# Substitutions in a nanobody designed against a DUF7669 protein

The target was a DUF7669 domain-containing protein from *Methanoculleus*.

Target sequence: MVMVTHREILHAARLLVEITGNNEFTPEEIIVVLKCAGSSHPETDIRTEMRRCSVDSPKHHYTTYDYFEDIGRGRYRLIEKGL

Starting nanobody (both chains are numbered sequentially): EVQLVESGGGLVQAGDSLRLSCTASGRTSSIYMTAWFRQAPGKEREFVSVIYWDDGDTDYADSVRGRFSISADSAKNTVYLQMNSLKPEDTAVYYCAVKLDDHLFIVGKPGSYDHWGQGTQVTVSS

In silico complex, binder last:
Amino acid sequence: MVMVTHREILHAARLLVEITGNNEFTPEEIIVVLKCAGSSHPETDIRTEMRRCSVDSPKHHYTTYDYFEDIGRGRYRLIEKGL
Amino acid sequence: EVQLVESGGGLVQAGDSLRLSCTASGRTSSIYMTAWFRQAPGKEREFVSVIYWDDGDTDYADSVRGRFSISADSAKNTVYLQMNSLKPEDTAVYYCAVKLDDHLFIVGKPGSYDHWGQGTQVTVSS
């Protein structure tokens, strides 16, 4: 078994932004996209990994994946390295 | 338009090492990631390891972490899987697979990959 990766989440977010034309998304939207792609990862694991990709998260650690910014009300956007 | 050939499989004893090779030909410049999968008789194809060509990052299935190492030689268009401390449970046909673009994928799902090799048999006897 392999854990959900920051890359899977990043590319799901990029797809959402591309198809909606809006650089704003929720964890629920990411989860739907990943499930449609065949993911069987628990939703809690996906939510946790999204937080690790956010520059403002307490779970953001020393090896950074600075893809997202938390913009409030459960919403995120792609930033510099995520674009 | 991309073709993959695995080599290096064989019969070994528990505790031995083997190195598998996956050589790509054709339009190899578009390869985003290369993964190894394995399939034991009567089981589904399962993820083993992945390498990302853009930055050389790697990942592994829990069952092989610490024993297997994936690496690449871009000059030879070849990805290697170094398998150490082999166990009978590692017995399988090993396949390499590539994804050409960085579009949506699930690393552990075979359906995410665009091209596959024909496989090489690894048999580990007790």
């Amino acid at each position: 078994m392999v854990m959900v990766t920051h890359r899977e989440i990043l590319h799901a977010a990029r797809l959402l932004v591309e198809i909606t034309g809006n650089n704003e998304f929720t964890p629920e939207e990411i989860i739907v996209v990943l499930k449609c792609a065949g993911s069987s990862h628990p939703e809690t694991d996906i939510r946790t990994e999204m937080r690790r990709c956010s520059v403002d998260s307490p779970k953001h650690h020393y090896t950074t994946y600075d893809y997202f910014e938390d913009i409030g009300r459960g919403r995120y956007r792609l930033i510099e390295k995520g674009l | 338009e991309v073709q993959l050939v695995e080599s290096g499989g064989g019969l070994v004893q528990a505790g031995d090492s083997l190195r598998l090779s996956c050589t790509a030909s054709g339009r190899t410049s578009s390869i985003y990631m290369t993964a190894w999968f394995r399939q034991a008789p009567g089981k589904e194809r399962e993820f083993v390891s992945v390498i990302y060509w853009d930055d050389g990052d790697t990942d592994y299935a829990d069952s092989v972490r610490g024993r297997f190492s994936i690496s690449a030689d871009s000059a030879k268009n070849t990805v290697y899987l170094q398998m150490n401390s082999l166990k009978p449970e590692d017995t399988a046909v090993y396949y390499c697979a590539v994804k050409l673009d960085d579009h949506l994928f699930i690393v552990g799902k075979p359906g995410s990959y665009d091209h596959w090799g024909q496989g090489t048999q690894v048999t580990v006897s007790s």

All structures and outcomes described here were predicted by a model, and none was measured.

## 1. I106V

In the prediction, the I106V mutant looked like a wash. In the nanobody's CDR3, I106 lay against target E8, A37 and S39. Valine, shorter by a carbon, kept A37 and S39 and gave up E8 at no evident cost. The starting design remained the running best.

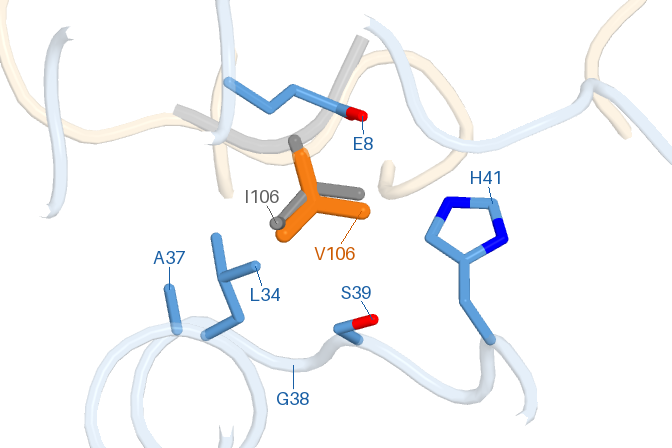
I106V near target E8, A37 and S39, with the old side chain in gray, the new one in orange and target residues in blue. Each close-up shows one of several predicted models, with close polar atoms joined by dashes; the text counts only contacts that most of the models share.

## 2. D55N, D59Y, L104F, K109N

For D55N, D59Y, L104F and K109N together, the prediction was reduced binding. In CDR2, D55 had formed a salt bridge with target R7, and D59 had grazed target V2 and T5. In CDR3, L104 had nestled among target A12, L15, V33 and A37, while K109 rested on target G38. The mutant could not be placed reliably. Losing the salt bridge or crowding the leucine's hydrophobic patch might have been responsible, but neither change was isolated.

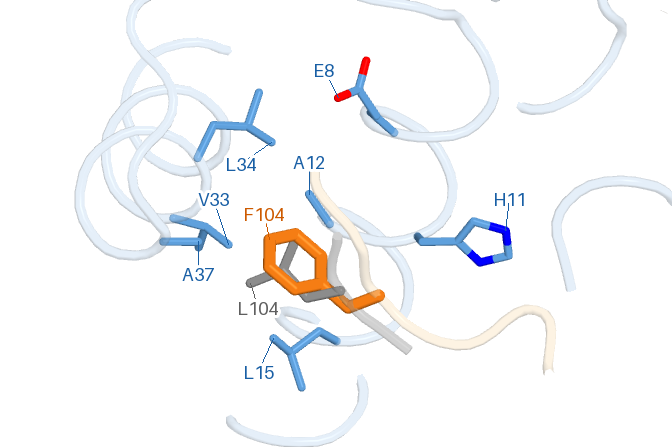
L104F among target A12, L15, V33 and A37.

## 3. Y52F, L104V, I106S, K109F

The model indicated that Y52F, L104V, I106S and K109F jointly weakened the interface, leaving the binding mode uncertain. Y52 in CDR2, which had leaned on target R7, lost its hydroxyl. CDR3 lost nonpolar bulk at positions 104 and 106, both facing target A37, and acquired a ring where lysine had met target G38. Any of these could have contributed.

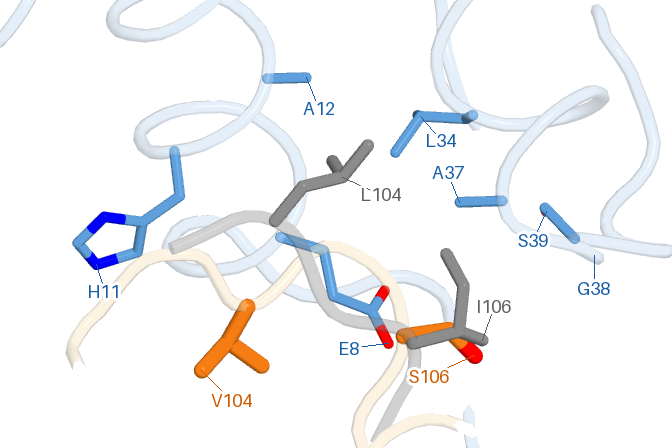
L104V and I106S, laid onto the earlier design's pose, near target A12, A37 and S39.

## 4. I106L

The I106L mutant looked like a step backward in the model, which found no dependable placement for it. Leucine matches isoleucine in size but branches one carbon farther from the backbone. The site beside target E8, A37 and S39 therefore seemed sensitive to shape as well as hydrophobicity.

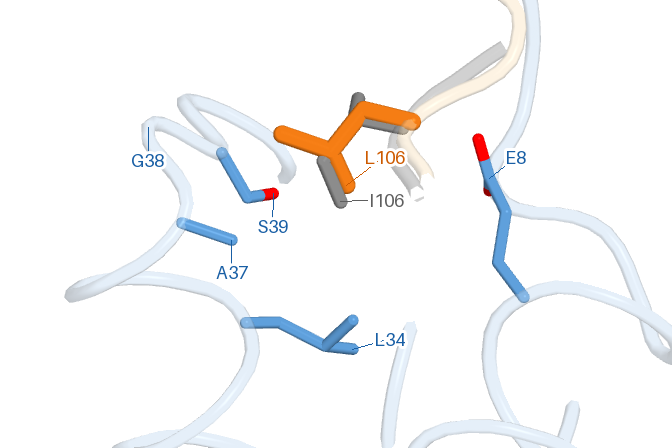
I106L beside target E8, A37 and S39.

## 5. V107H

The predicted call on V107H was weaker binding. V107 in CDR3 had both packed against target E8 and hydrogen-bonded to it through the backbone. With histidine, no clear complex emerged. A larger, more polar side chain may have been hard to accommodate where the loop ran so close to the target.

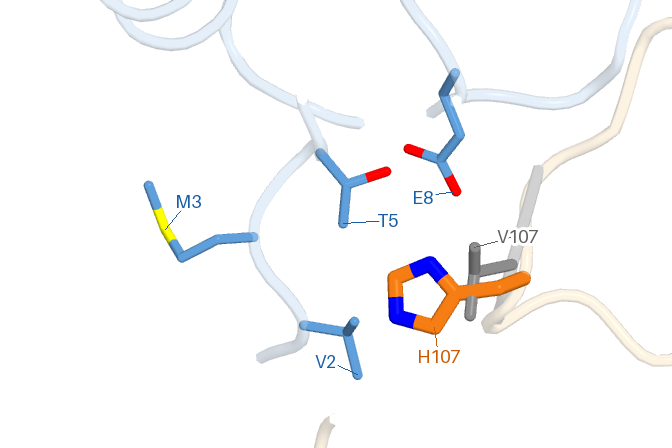
V107H near target V2, T5 and E8.

## 6. Y52N

According to the model, Y52N greatly weakened the interface and left the nanobody without a well-defined position. An aromatic ring offers a broad face to arginine's flat, charged end. The short amide of asparagine probably could not replace the tyrosine against target R7.

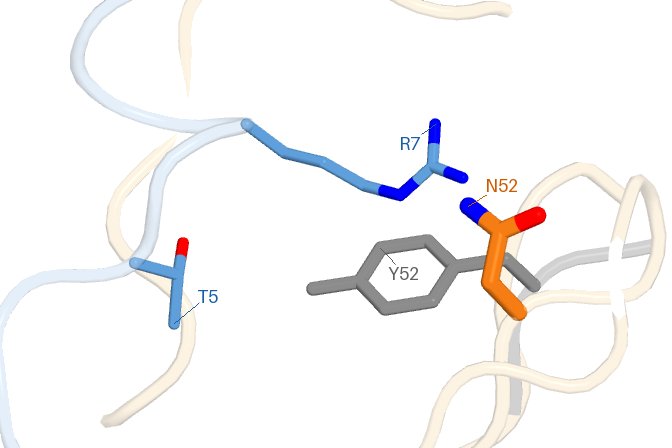
Y52N beside target T5 and R7.

## 7. F105H

The F105H mutant looked like an improvement in the prediction. F105 in CDR3 had covered R7, E8 and H11 on a target helix, and histidine retained R7 and H11. Nearby, binder L104 left target L15, and binder I106 left target E8. These losses did not explain the gain, although a smaller, polar ring may have suited such a charged surface. F105H was carried forward in the new running best.

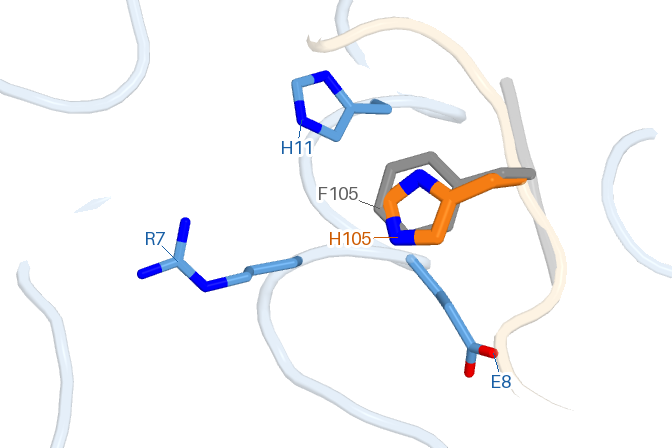
F105H against target R7, E8 and H11.

## 8. H103S

For H103S, the prediction was enhanced binding. Both histidine and serine at this CDR3 position only brushed target H11, but their neighbors rearranged around it. Binder D102 exchanged its backbone hydrogen bond to H11 for one through the side chain, and binder L104 came to rest on H11 as binder H105 withdrew. Serine may thus have acted by letting the loop settle differently. The running best now carried F105H and H103S.

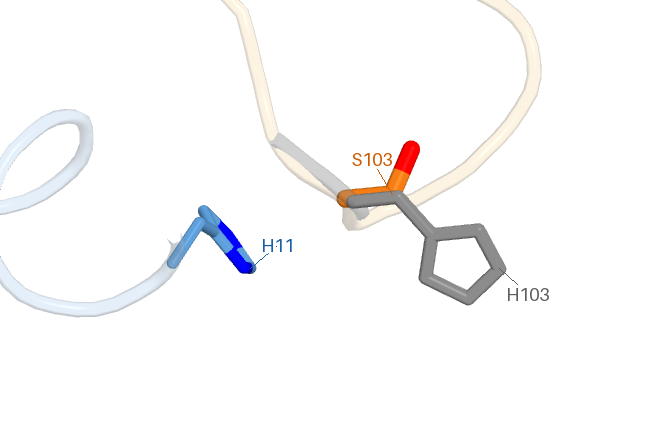
H103S beside target H11.

## 9. Y32R

The model indicated that Y32R severely weakened the interface. Y32 in CDR1 had hydrogen-bonded to target R7, whereas arginine found no lasting partner. Binder H105 regained target H11, which did not compensate. The likely costs were the missing hydrogen bond and a positive charge placed near the target's own arginine.

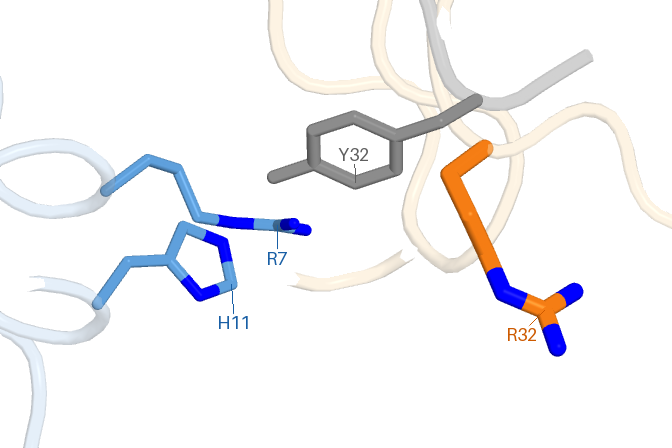
Y32R near target R7 and H11.

## 10. Y32T, Y52Q, H105A, V107K

The mutant combining Y32T, Y52Q, H105A and V107K looked like a large step backward, with no trustworthy predicted complex. It removed the rings at binder positions 32, 52 and 105, all of which had touched target R7. Lysine at 107 might in principle have paired with target E8, but any such benefit was evidently outweighed. The individual effects could not be separated.

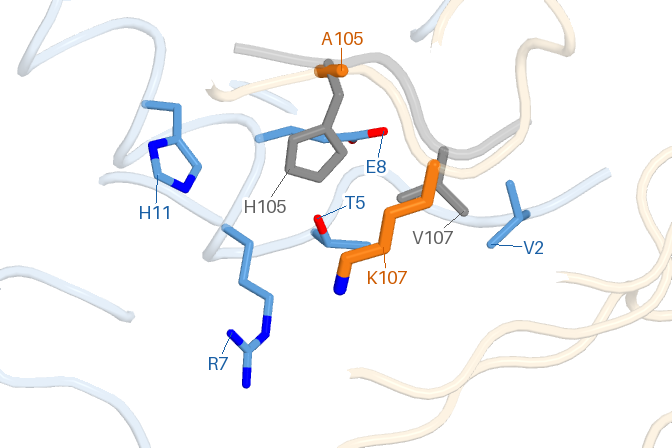
V107K and H105A, laid onto the earlier design's pose, near target R7, E8 and H11.

## 11. Y52E, D59N, S103V, G108S

The predicted call on Y52E, D59N, S103V and G108S was much weaker binding, with the docking unresolved. Binder D59 and G108 had only skimmed the target's N-terminal segment, as binder S103 had skimmed target H11. Loss of the Y52 ring against target R7 was therefore a reasonable suspect, despite glutamate's complementary charge, though replacing glycine could also have distorted CDR3.

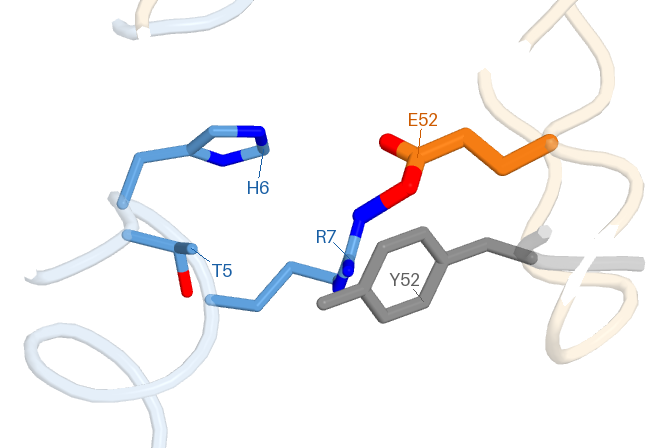
Y52E beside target T5, H6 and R7.

## 12. Y32L, S103H, I106V, V107I

In the model, Y32L, S103H, I106V and V107I together weakened the interface sharply and gave no reliable arrangement. Leucine could not supply the tyrosine's hydrogen bond to target R7, and S103H reversed an earlier gain. The changes facing target A37, S39 and E8 were chemically milder, but their share of the loss was unknown.

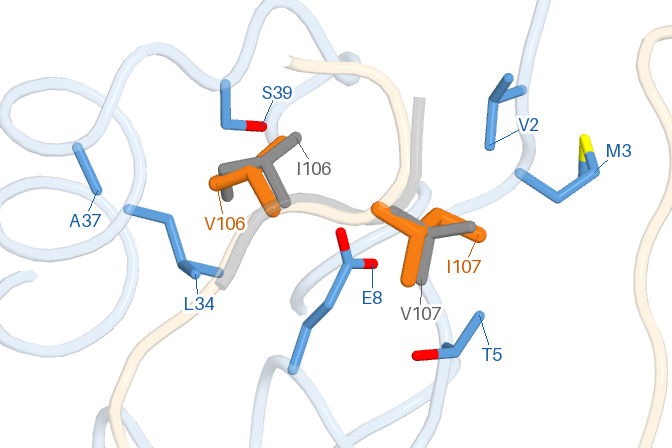
I106V and V107I near target V2, E8, A37 and S39.

## 13. Y52F, L104I, I106Q, K109H

The mutant bearing Y52F, L104I, I106Q and K109H looked far worse in the prediction, and its contacts could not be assigned. Binder L104 had fitted against target H11, A12, V33 and A37, with binder I106 alongside on target A37 and S39. Rebranching one and making the other polar may have spoiled that fit, although the substitutions near target R7 and G38 could also have mattered.

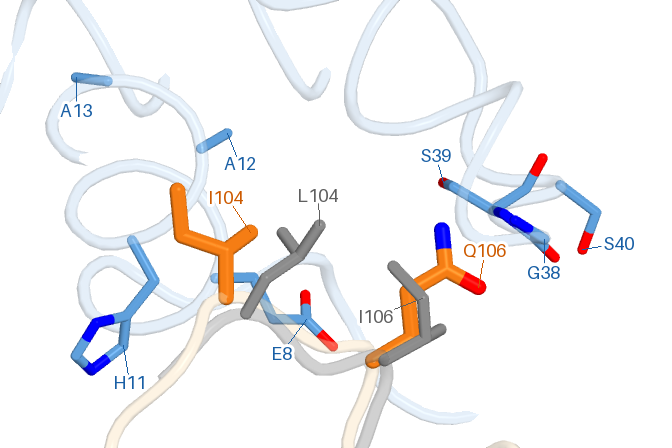
L104I and I106Q, laid onto the earlier design's pose, near target H11, A12 and S39.

## 14. Y52H

For Y52H, the prediction was reduced binding. Histidine still lay against target R7, so the contacts alone did not account for the decline. Unlike asparagine earlier, it preserved a defined complex, suggesting that a small ring could do part of the work of tyrosine's larger, more electron-rich one.

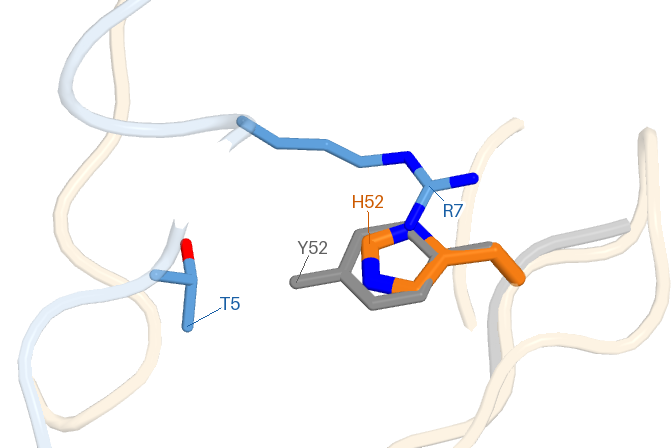
Y52H beside target T5 and R7.

## 15. D55G, D59E, G111S, S112D

The model indicated that D55G, D59E, G111S and S112D together strengthened the interface. Glycine at 55 surrendered a salt bridge to target R7, while the longer glutamate at 59 settled onto target T5, which aspartate had only grazed. CDR3 positions 111 and 112 made no persistent contact before or after.

New packing also appeared between binder Y32 and target H11, binder D57 and target H6, and binder V107 and target V2. A more flexible CDR2 may have allowed closer seating, but no single substitution could be credited. All four joined F105H and H103S in the running best.

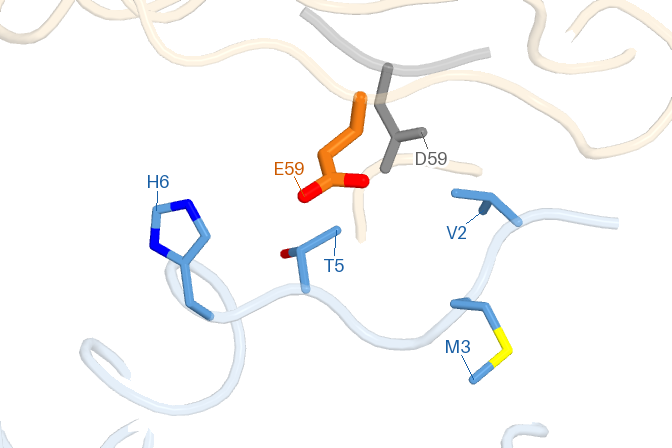
D59E near target V2, M3, T5 and H6.

## 16. V107F

The V107F mutant looked like a major setback in the model. Phenylalanine kept valine's contacts with target V2, T5 and E8 and even reached target M3. Elsewhere, however, binder Y32 lost its hydrogen bond to target R7 and its packing on target H11, and binder D54 traded its salt bridge with R7 for a backbone hydrogen bond. The bulky ring apparently gained local contact by shifting the nanobody off more valuable interactions.

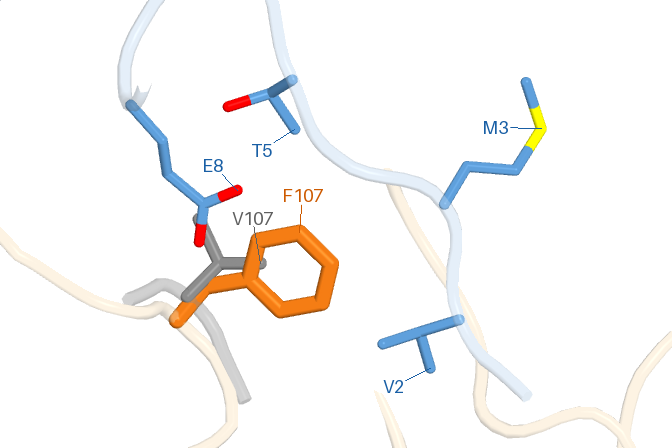
V107F among target V2, M3, T5 and E8.

## 17. I106V

The predicted call on I106V, made in the current running best, was weaker binding. Valine still touched target A37 and S39, and binder H105 picked up target E8. Yet the packing gained in mutant 15 by binder Y32, D57 and V107 disappeared. A substitution that had been neutral in the starting design was now costly, perhaps because the closer fit depended on isoleucine's full length.

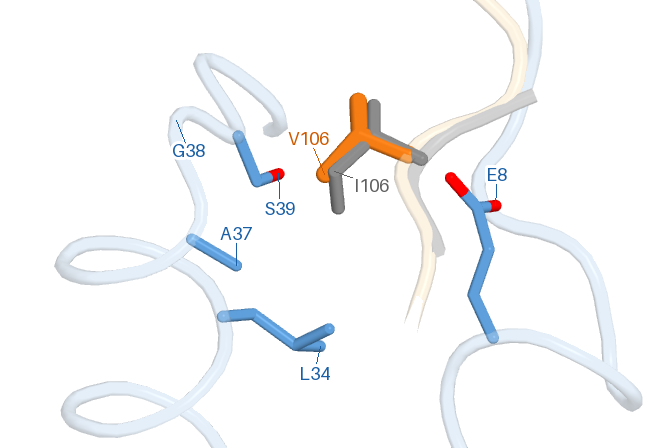
I106V beside target E8, A37 and S39.

## 18. G55R, D57Y, S103G, K109M

According to the model, G55R, D57Y, S103G and K109M jointly weakened the interface. Tyrosine at CDR2 position 57 preserved packing on target H6 and Y65 but lost aspartate's hydrogen bond to H6 and salt bridge to target R7. Methionine at 109 rested on target G38 but lacked lysine's hydrogen bond to the backbone of target A37. Positions 55 and 103 stayed peripheral, and binder L104 lost target H11. The missing polar bonds, with a new positive charge near R7, offered a plausible collective explanation.

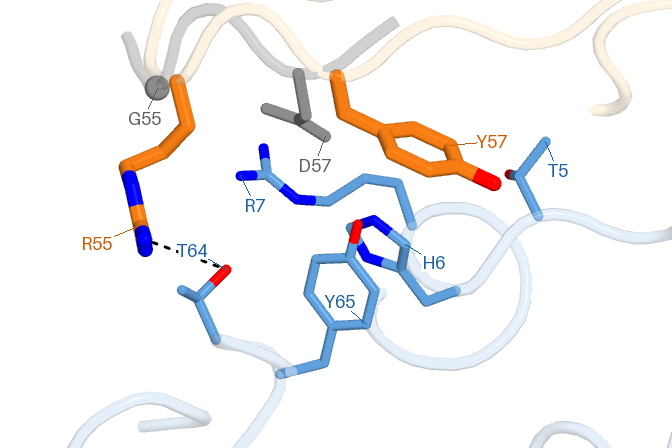
D57Y and G55R near target H6, R7 and Y65.

## 19. E59R

The E59R mutant looked like a step backward in the prediction. Arginine stayed on target T5 and added a hydrogen bond to target H6. Binder Y52, D54 and H105 also gained contacts, while binder Y32 lost its packing on target H11. This balance did not readily explain the result, but the charge reversal may have made CDR2 a poorer match for the region around target R7.

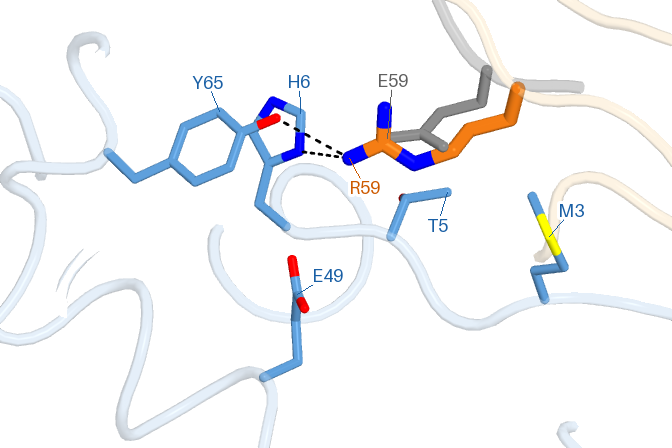
E59R near target T5, H6 and Y65.

## What the target wants from a binder

The best design overall was mutant 15, carrying D55G, D59E, H103S, F105H, G111S and S112D. It was predicted to be far better than the starting nanobody, with moderate confidence in the modelled interface.

Final sequence: EVQLVESGGGLVQAGDSLRLSCTASGRTSSIYMTAWFRQAPGKEREFVSVIYWDGGDTEYADSVRGRFSISADSAKNTVYLQMNSLKPEDTAVYYCAVKLDDSLHIVGKPSDYDHWGQGTQVTVSS

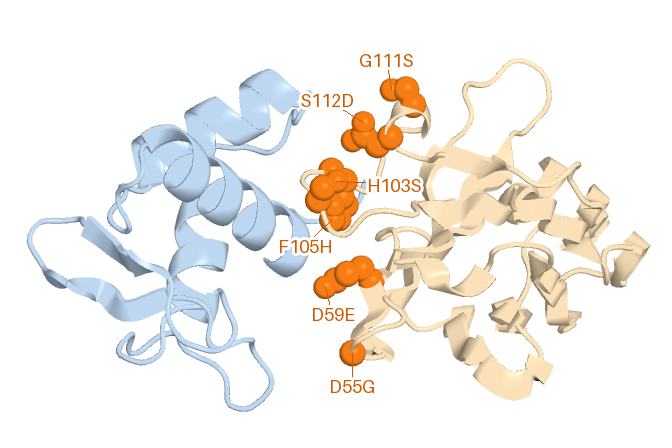
The whole final complex, with the target in pale blue, the binder in pale orange and the side chains that differ from the start as orange spheres.

The predictions favored surrounding target R7 with rings and acids: binder Y32 for a hydrogen bond, Y52 and H105 for packing, and D54 and D57 for salt bridges. Tyrosine was preferred at 52, whereas histidine surpassed phenylalanine at 105. The acid at 55 was dispensable, at least alongside other substitutions.

In CDR3, they favored a small serine at 103 and aliphatic side chains of particular shapes. Leucine at 104 met target H11, A12, V33 and A37, isoleucine at 106 met target A37 and S39, and a compact valine at 107 fitted against target V2, T5 and E8. Around the rim, binder F47, E59, D62 and K109 engaged target V2, T5, M1 and A37, respectively.

The predictions argued against removing the tyrosines beside target R7, adding positive charge near it, enlarging binder position 107 or reshaping position 106. Extra contacts at a substituted residue were a poor guide when established ones elsewhere were lost.